Designing a minibinder against UbiC from Gallaecimonas

The target is the Gallaecimonas chorismate pyruvate lyase UbiC, an enzyme of ubiquinone biosynthesis. Its site combines loops and strands with a short helical stretch, mixing nonpolar and charged side chains.

Target sequence: MWSDWQWMSTAQVPALTALERDWLLGQGSMTARLKSRSTQFRVQLLGVDDLSLSPHQAQWLGLPTDVTERTVLLLADEAPCIFAKSLWAGPGHPFSGLGEQPLGEKLFDGDQWRRGGIQIAKVRAAELGLDFPDTSLWARCSAFKAEGKPPVWVMEAFLPPIYRLDTL

Starting binder, 75 residues in three helices: SYAIYRKMSLEELEEVYEELKRILRRLKRELKEAKEAGDEEATRIVSEAFSAVSRLLDKVVAVMHQKEEQLEEQQ

All structures and binding effects described here are computed, not measured. Each step substitutes binder residues in the reference, the best design so far, and is judged against it.

Step 1, Q66R/E68R/E69A, is predicted to be strongly deleterious, and the complex cannot be modelled reliably. In the reference, binder Glu68 and Glu69 form salt bridges with target Arg164 and Arg124, and Gln66 hydrogen bonds to the target's Asp134 backbone. Removing acids and adding arginines probably suits this basic edge poorly.

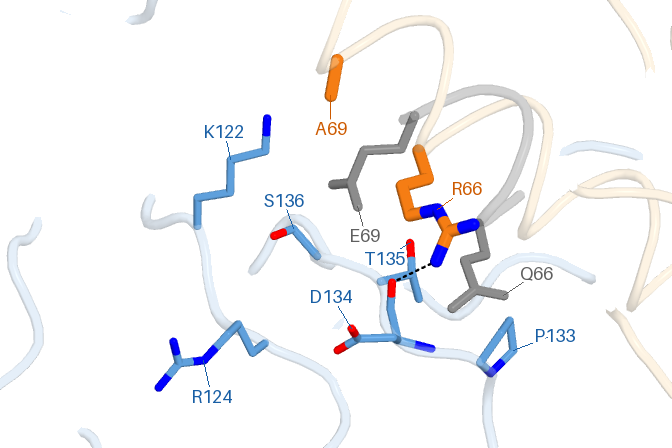
Q66R/E69A near target Arg124, Asp134, Thr135 and Ser136, with old side chains gray, new ones orange and target residues blue. In every panel, a dashed line is a polar contact in that particular model; the text counts only contacts that most of the models share.

With V61S/A62F in step 2, predicted binding is greatly reduced and the binder's placement becomes uncertain. Binder Val61 lies against target Pro160, Pro161 and Arg164, and Ala62 against Phe132 and Pro133. Serine may serve this largely nonpolar surface badly, though the two effects are not separated.

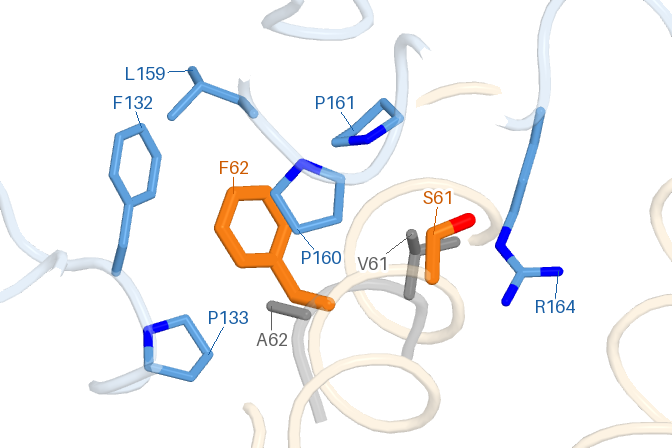
V61S/A62F beside target Phe132, Pro133, Pro160 and Pro161.

Step 3, L24M/F50Q/M64Q, also greatly reduces predicted binding. All three binder positions start with marginal contacts, and Met24 and Gln50 keep none. Gln64 gains a hydrogen bond to target Arg164 while binder Glu68 loses its salt bridge there, possibly a poor trade.

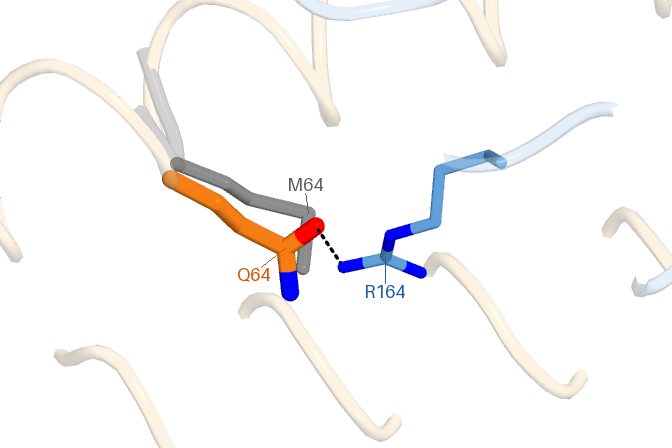
M64Q next to target Arg164.

K28Q/F50M, step 4, is predicted to be very deleterious, leaving no dependable model of the complex. Binder Lys28 hydrogen bonds to target Thr39, which the shorter glutamine may not reach; Phe50 only grazes target Asp77.

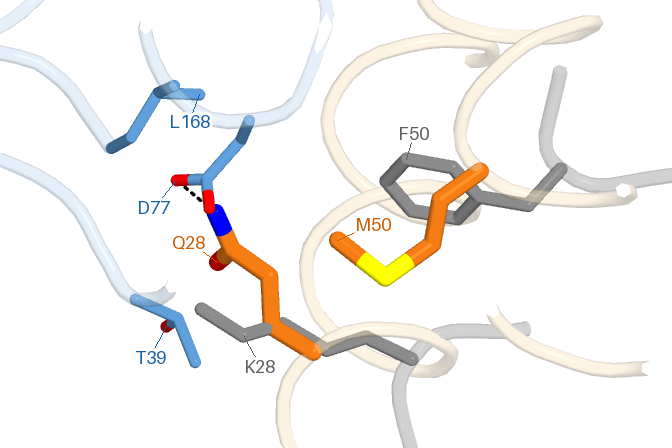
K28Q/F50M near target Thr39, Asp77 and Leu168.

In step 5, Y2F/Y17W/K28F, predicted binding is sharply reduced and the docking is unreliable. Phenylalanines cannot make the hydrogen bonds from binder Tyr2 to the target's Asp131 backbone or from Lys28 to target Thr39. Tryptophan also adds bulk where binder Tyr17 meets target Arg164.

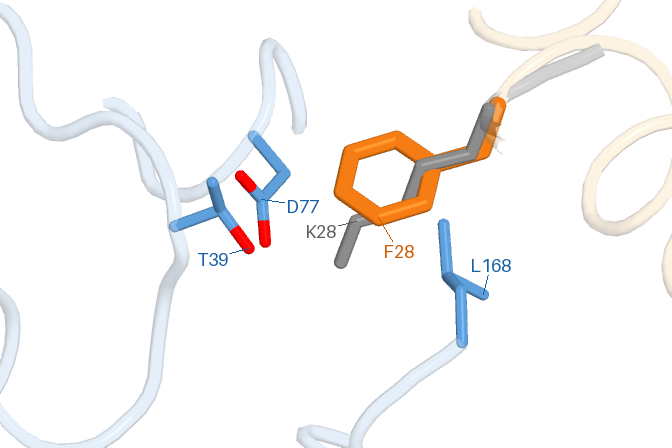
K28F, overlaid on the reference pose, near target Thr39, Asp77 and Leu168.

Step 6, F50L/E68M, is predicted to be highly deleterious, again without a trustworthy arrangement. Binder Phe50 has little contact to lose, whereas methionine cannot replace Glu68's salt bridge to target Arg164, so the lost charge is a plausible cause.

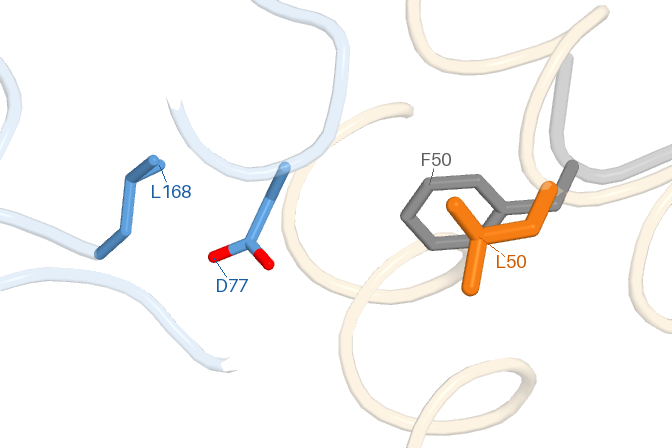
F50L near target Asp77 and Leu168.

For K28L/A62P, step 7, predicted binding is much reduced and the binder finds no convincing position. Leucine cannot hydrogen bond to target Thr39, and proline probably distorts the binder's third helix where it faces target Phe132 and Pro133.

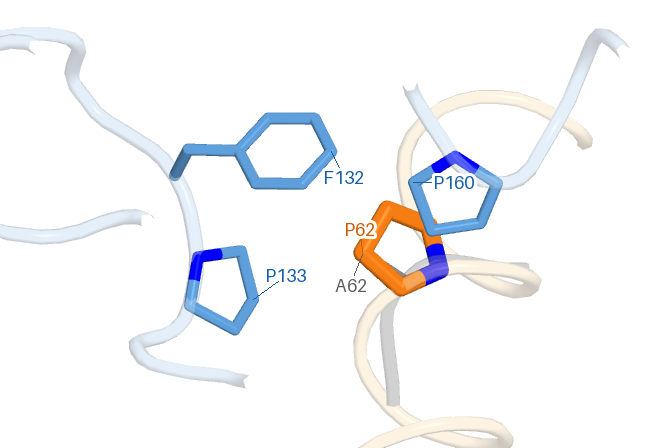
A62P beside target Phe132, Pro133 and Pro160.

Step 8, R25Q/S51L/A62F, is predicted to be beneficial and becomes the reference. Binder Phe62 keeps alanine's contacts with target Phe132 and Pro133 and extends to Leu159, Pro160 and Pro161. Binder Leu51 reaches target Gln40, Asp77 and Glu78, where serine made no lasting contact, while Gln25 stays peripheral. The added burial probably outweighs binder Tyr2's lost contacts with target Asp131 and Phe132. Since phenylalanine fits here, V61S becomes the likelier culprit in step 2.

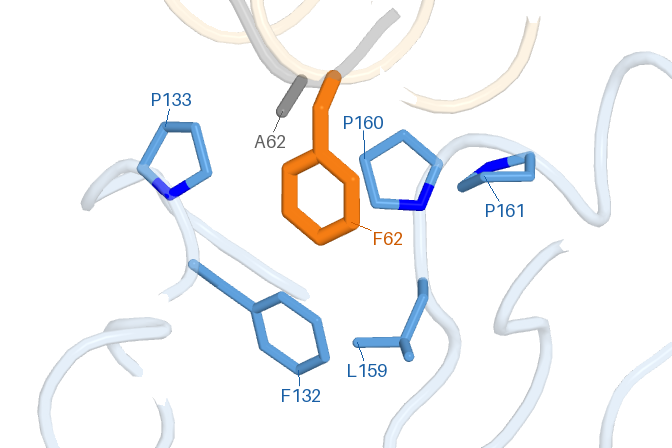
A62F among target Phe132, Pro133, Leu159, Pro160 and Pro161.

Y17E/F50Y/F62D in step 9 greatly reduces predicted binding and yields no credible complex. Aspartate would put a charge into the nonpolar patch covered by binder Phe62, a likely penalty. Binder Tyr17's contacts with target Arg164 and Thr167 are also at stake, as are Phe50's with Thr39 and Asp77.

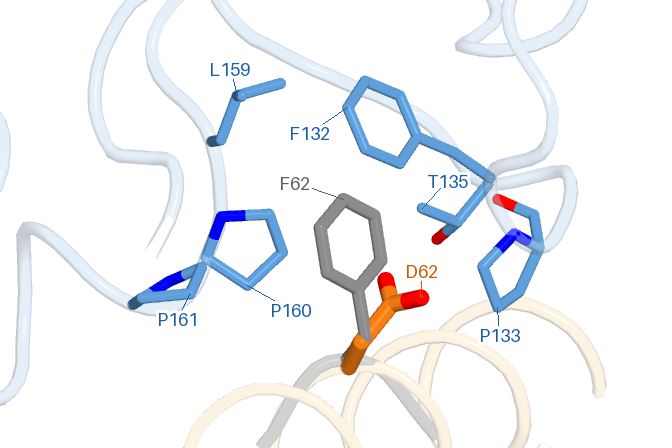
F62D, overlaid on the reference pose, near target Phe132, Pro133 and Pro160.

Step 10, Q25E/S54E/R55N, is predicted to be severely deleterious, with the binding mode unresolved. Binder Ser54 hydrogen bonds to the target's Asp77 backbone, and Arg55 pairs with target Glu78. Adding an acid and removing a base beside these carboxylates probably turns attraction into repulsion.

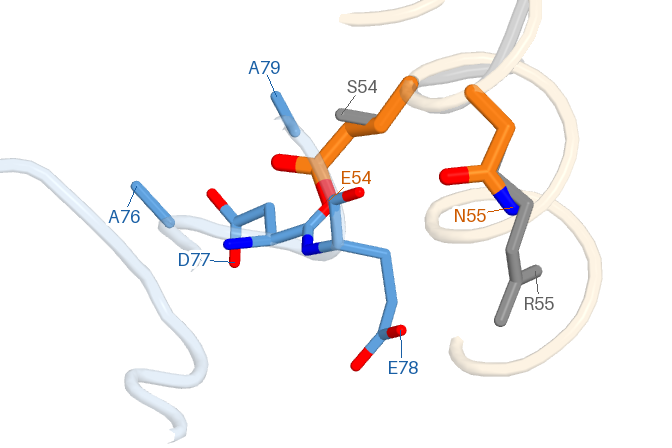
S54E/R55N, overlaid on the reference pose, beside target Asp77 and Glu78.

With Y2W/D58E/F62L in step 11, predicted binding is reduced. Binder Trp2 touches target Pro133 just as tyrosine does. Glu58 keeps target Pro80 but loses Ala79 and Pro161, and Leu62 no longer reaches target Leu159, suggesting a looser fit.

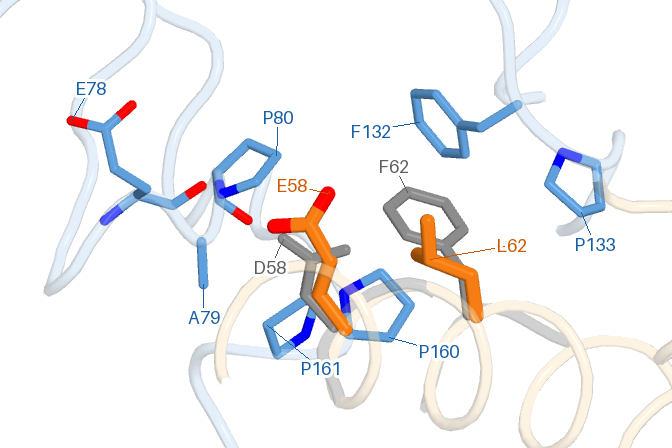
D58E/F62L near target Ala79, Pro80, Phe132 and Pro161.

Step 12, F62L/E68Q, is predicted to be strongly deleterious. Binder Leu62 again misses target Leu159, and Gln68 loses what is by now a faint contact with target Arg164. These small changes hardly explain so large a drop, although the acid may matter at longer range.

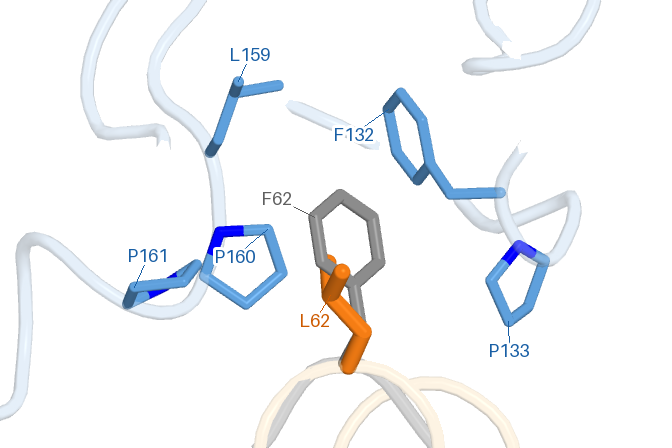
F62L beside target Phe132, Pro133, Leu159 and Pro160.

Predicted binding is improved by L24F/Q66I in step 13, and both substitutions are carried forward. Binder Phe24 rests on target Leu168, as leucine does. Ile66 gives up glutamine's hydrogen bond to the target's Asp134 backbone and settles against Pro133. Better nonpolar complementarity may be responsible, but with some contacts lost elsewhere the gain is not clearly explained.

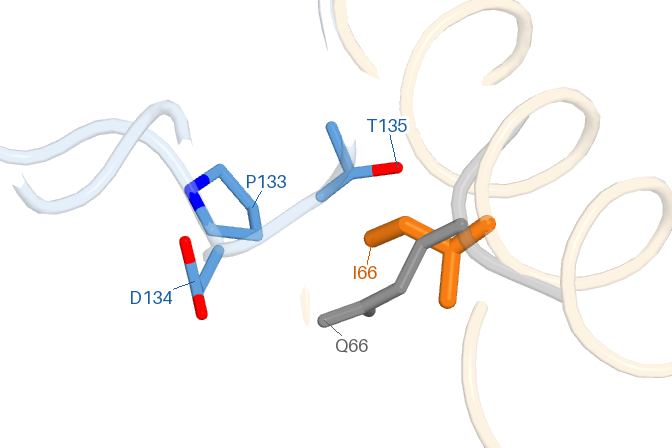
Q66I near target Pro133, Asp134 and Thr135.

Step 14, R6Q/D58A, is predicted to be beneficial and gives the new reference. Binder position 6 only brushes target Pro133, before and after. Ala58 retains target Ala79 and Pro161 and lets go of Pro80. Removing a carboxylate from these nonpolar surroundings probably saves the cost of desolvating it.

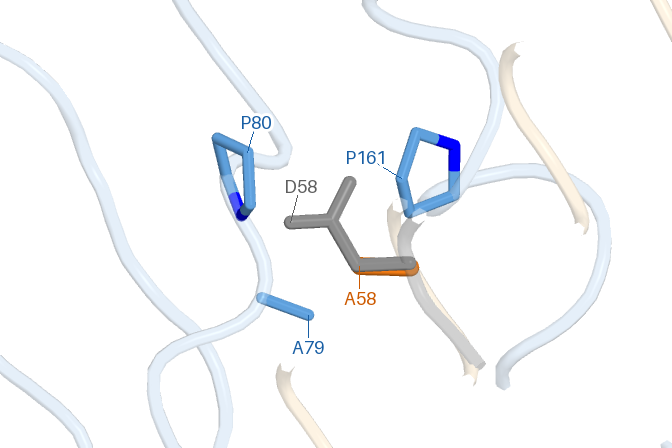
D58A near target Ala79, Pro80 and Pro161.

F50E/F62Y, step 15, leaves predicted binding essentially unchanged, so the reference stands. Binder Tyr62 preserves the ring's contacts and adds a hydrogen bond to the target's Pro133 backbone. Glu50 trades contacts with target Thr39 and Asp77 for a like charge near Asp77. The effects may cancel, or both may be small.

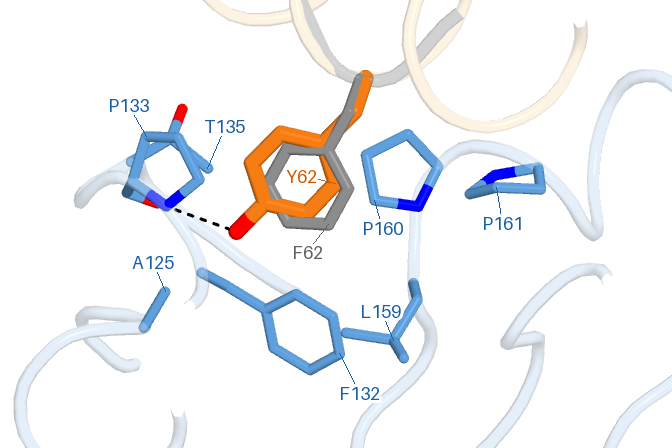
F62Y among target Phe132, Pro133, Thr135 and Pro160.

In step 16, R55Y/V61K, predicted binding is greatly reduced. Binder Tyr55 loses the salt bridge to target Glu78, and Lys61 loses valine's contacts with target Pro160 and Arg164. Hydrogen bonds from binder Ser54 to target Asp77 and from His65 to Thr135 also disappear, suggesting that the helix is displaced.

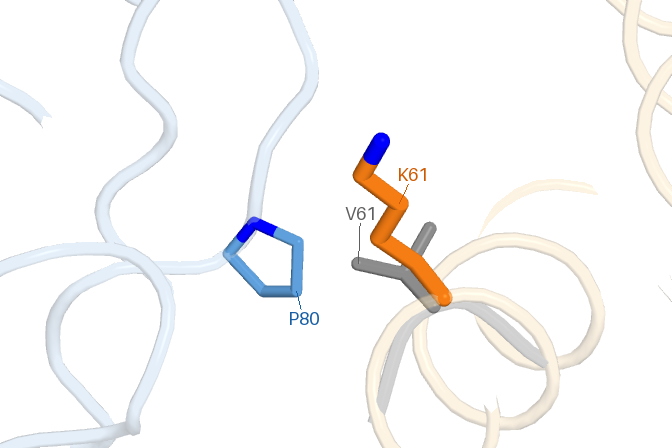
V61K near target Pro80, with the reference binder overlaid on the new pose.

Step 17, F50A/L51N, is predicted to be neutral and is not kept. Binder Ala50 loses target Thr39 and Asp77, and Asn51 retains only Glu78. Binder Phe24 picks up target Asp77 and Leu31 picks up Thr39, which may compensate.

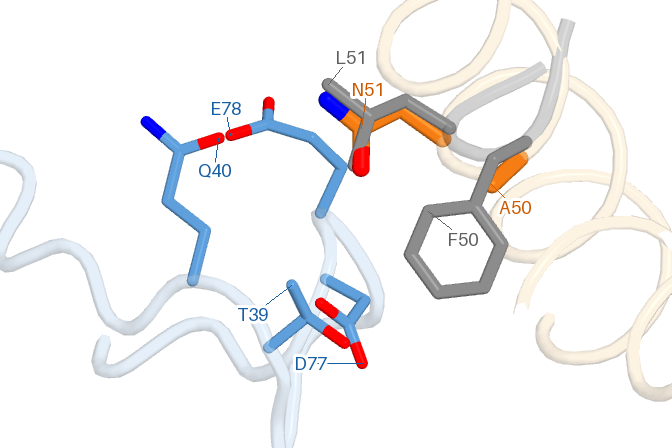
F50A/L51N near target Thr39, Gln40, Asp77 and Glu78.

The best design is that of step 14, carrying R6Q/L24F/R25Q/S51L/D58A/F62 ring from A62F together with Q66I. Its interface is modelled with confidence, and its predicted binding is greatly improved over the start.

Final sequence: SYAIYQKMSLEELEEVYEELKRIFQRLKRELKEAKEAGDEEATRIVSEAFLAVSRLLAKVVFVMHIKEEQLEEQQ

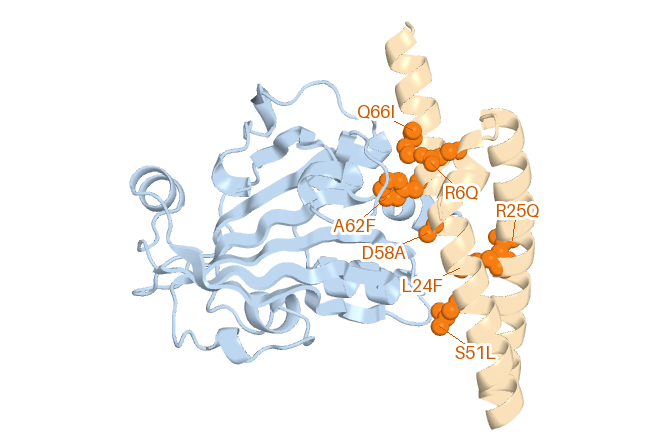
The final complex, with the target pale blue, the binder pale orange and side chains that differ from the start as orange spheres.

The predictions favor an interface carried by the binder's third helix, though substitutions always come in groups, so individual roles remain inferences. At its center they favor an aromatic ring at binder position 62 over target Phe132, Pro133 and Pro160, flanked by a compact nonpolar Val61, a small uncharged Ala58 and a branched Ile66. Polar anchors lie on either side: binder Ser54 and Arg55 at target Asp77 and Glu78, and binder His65 and Glu69 at target Thr135 and Ser136, with Glu69 also pairing with Arg124. From the second helix, Phe24 covers target Leu168 and Tyr17 meets Arg164. Binder positions 50 and 51 appear more forgiving in the best design.

The predictions argue against polar or charged side chains at binder position 61, leucine, aspartate or proline at 62, and an acid at 54. They also favor keeping binder Lys28, Arg55, Glu68 and Glu69, since every variant replacing one of them fares far worse.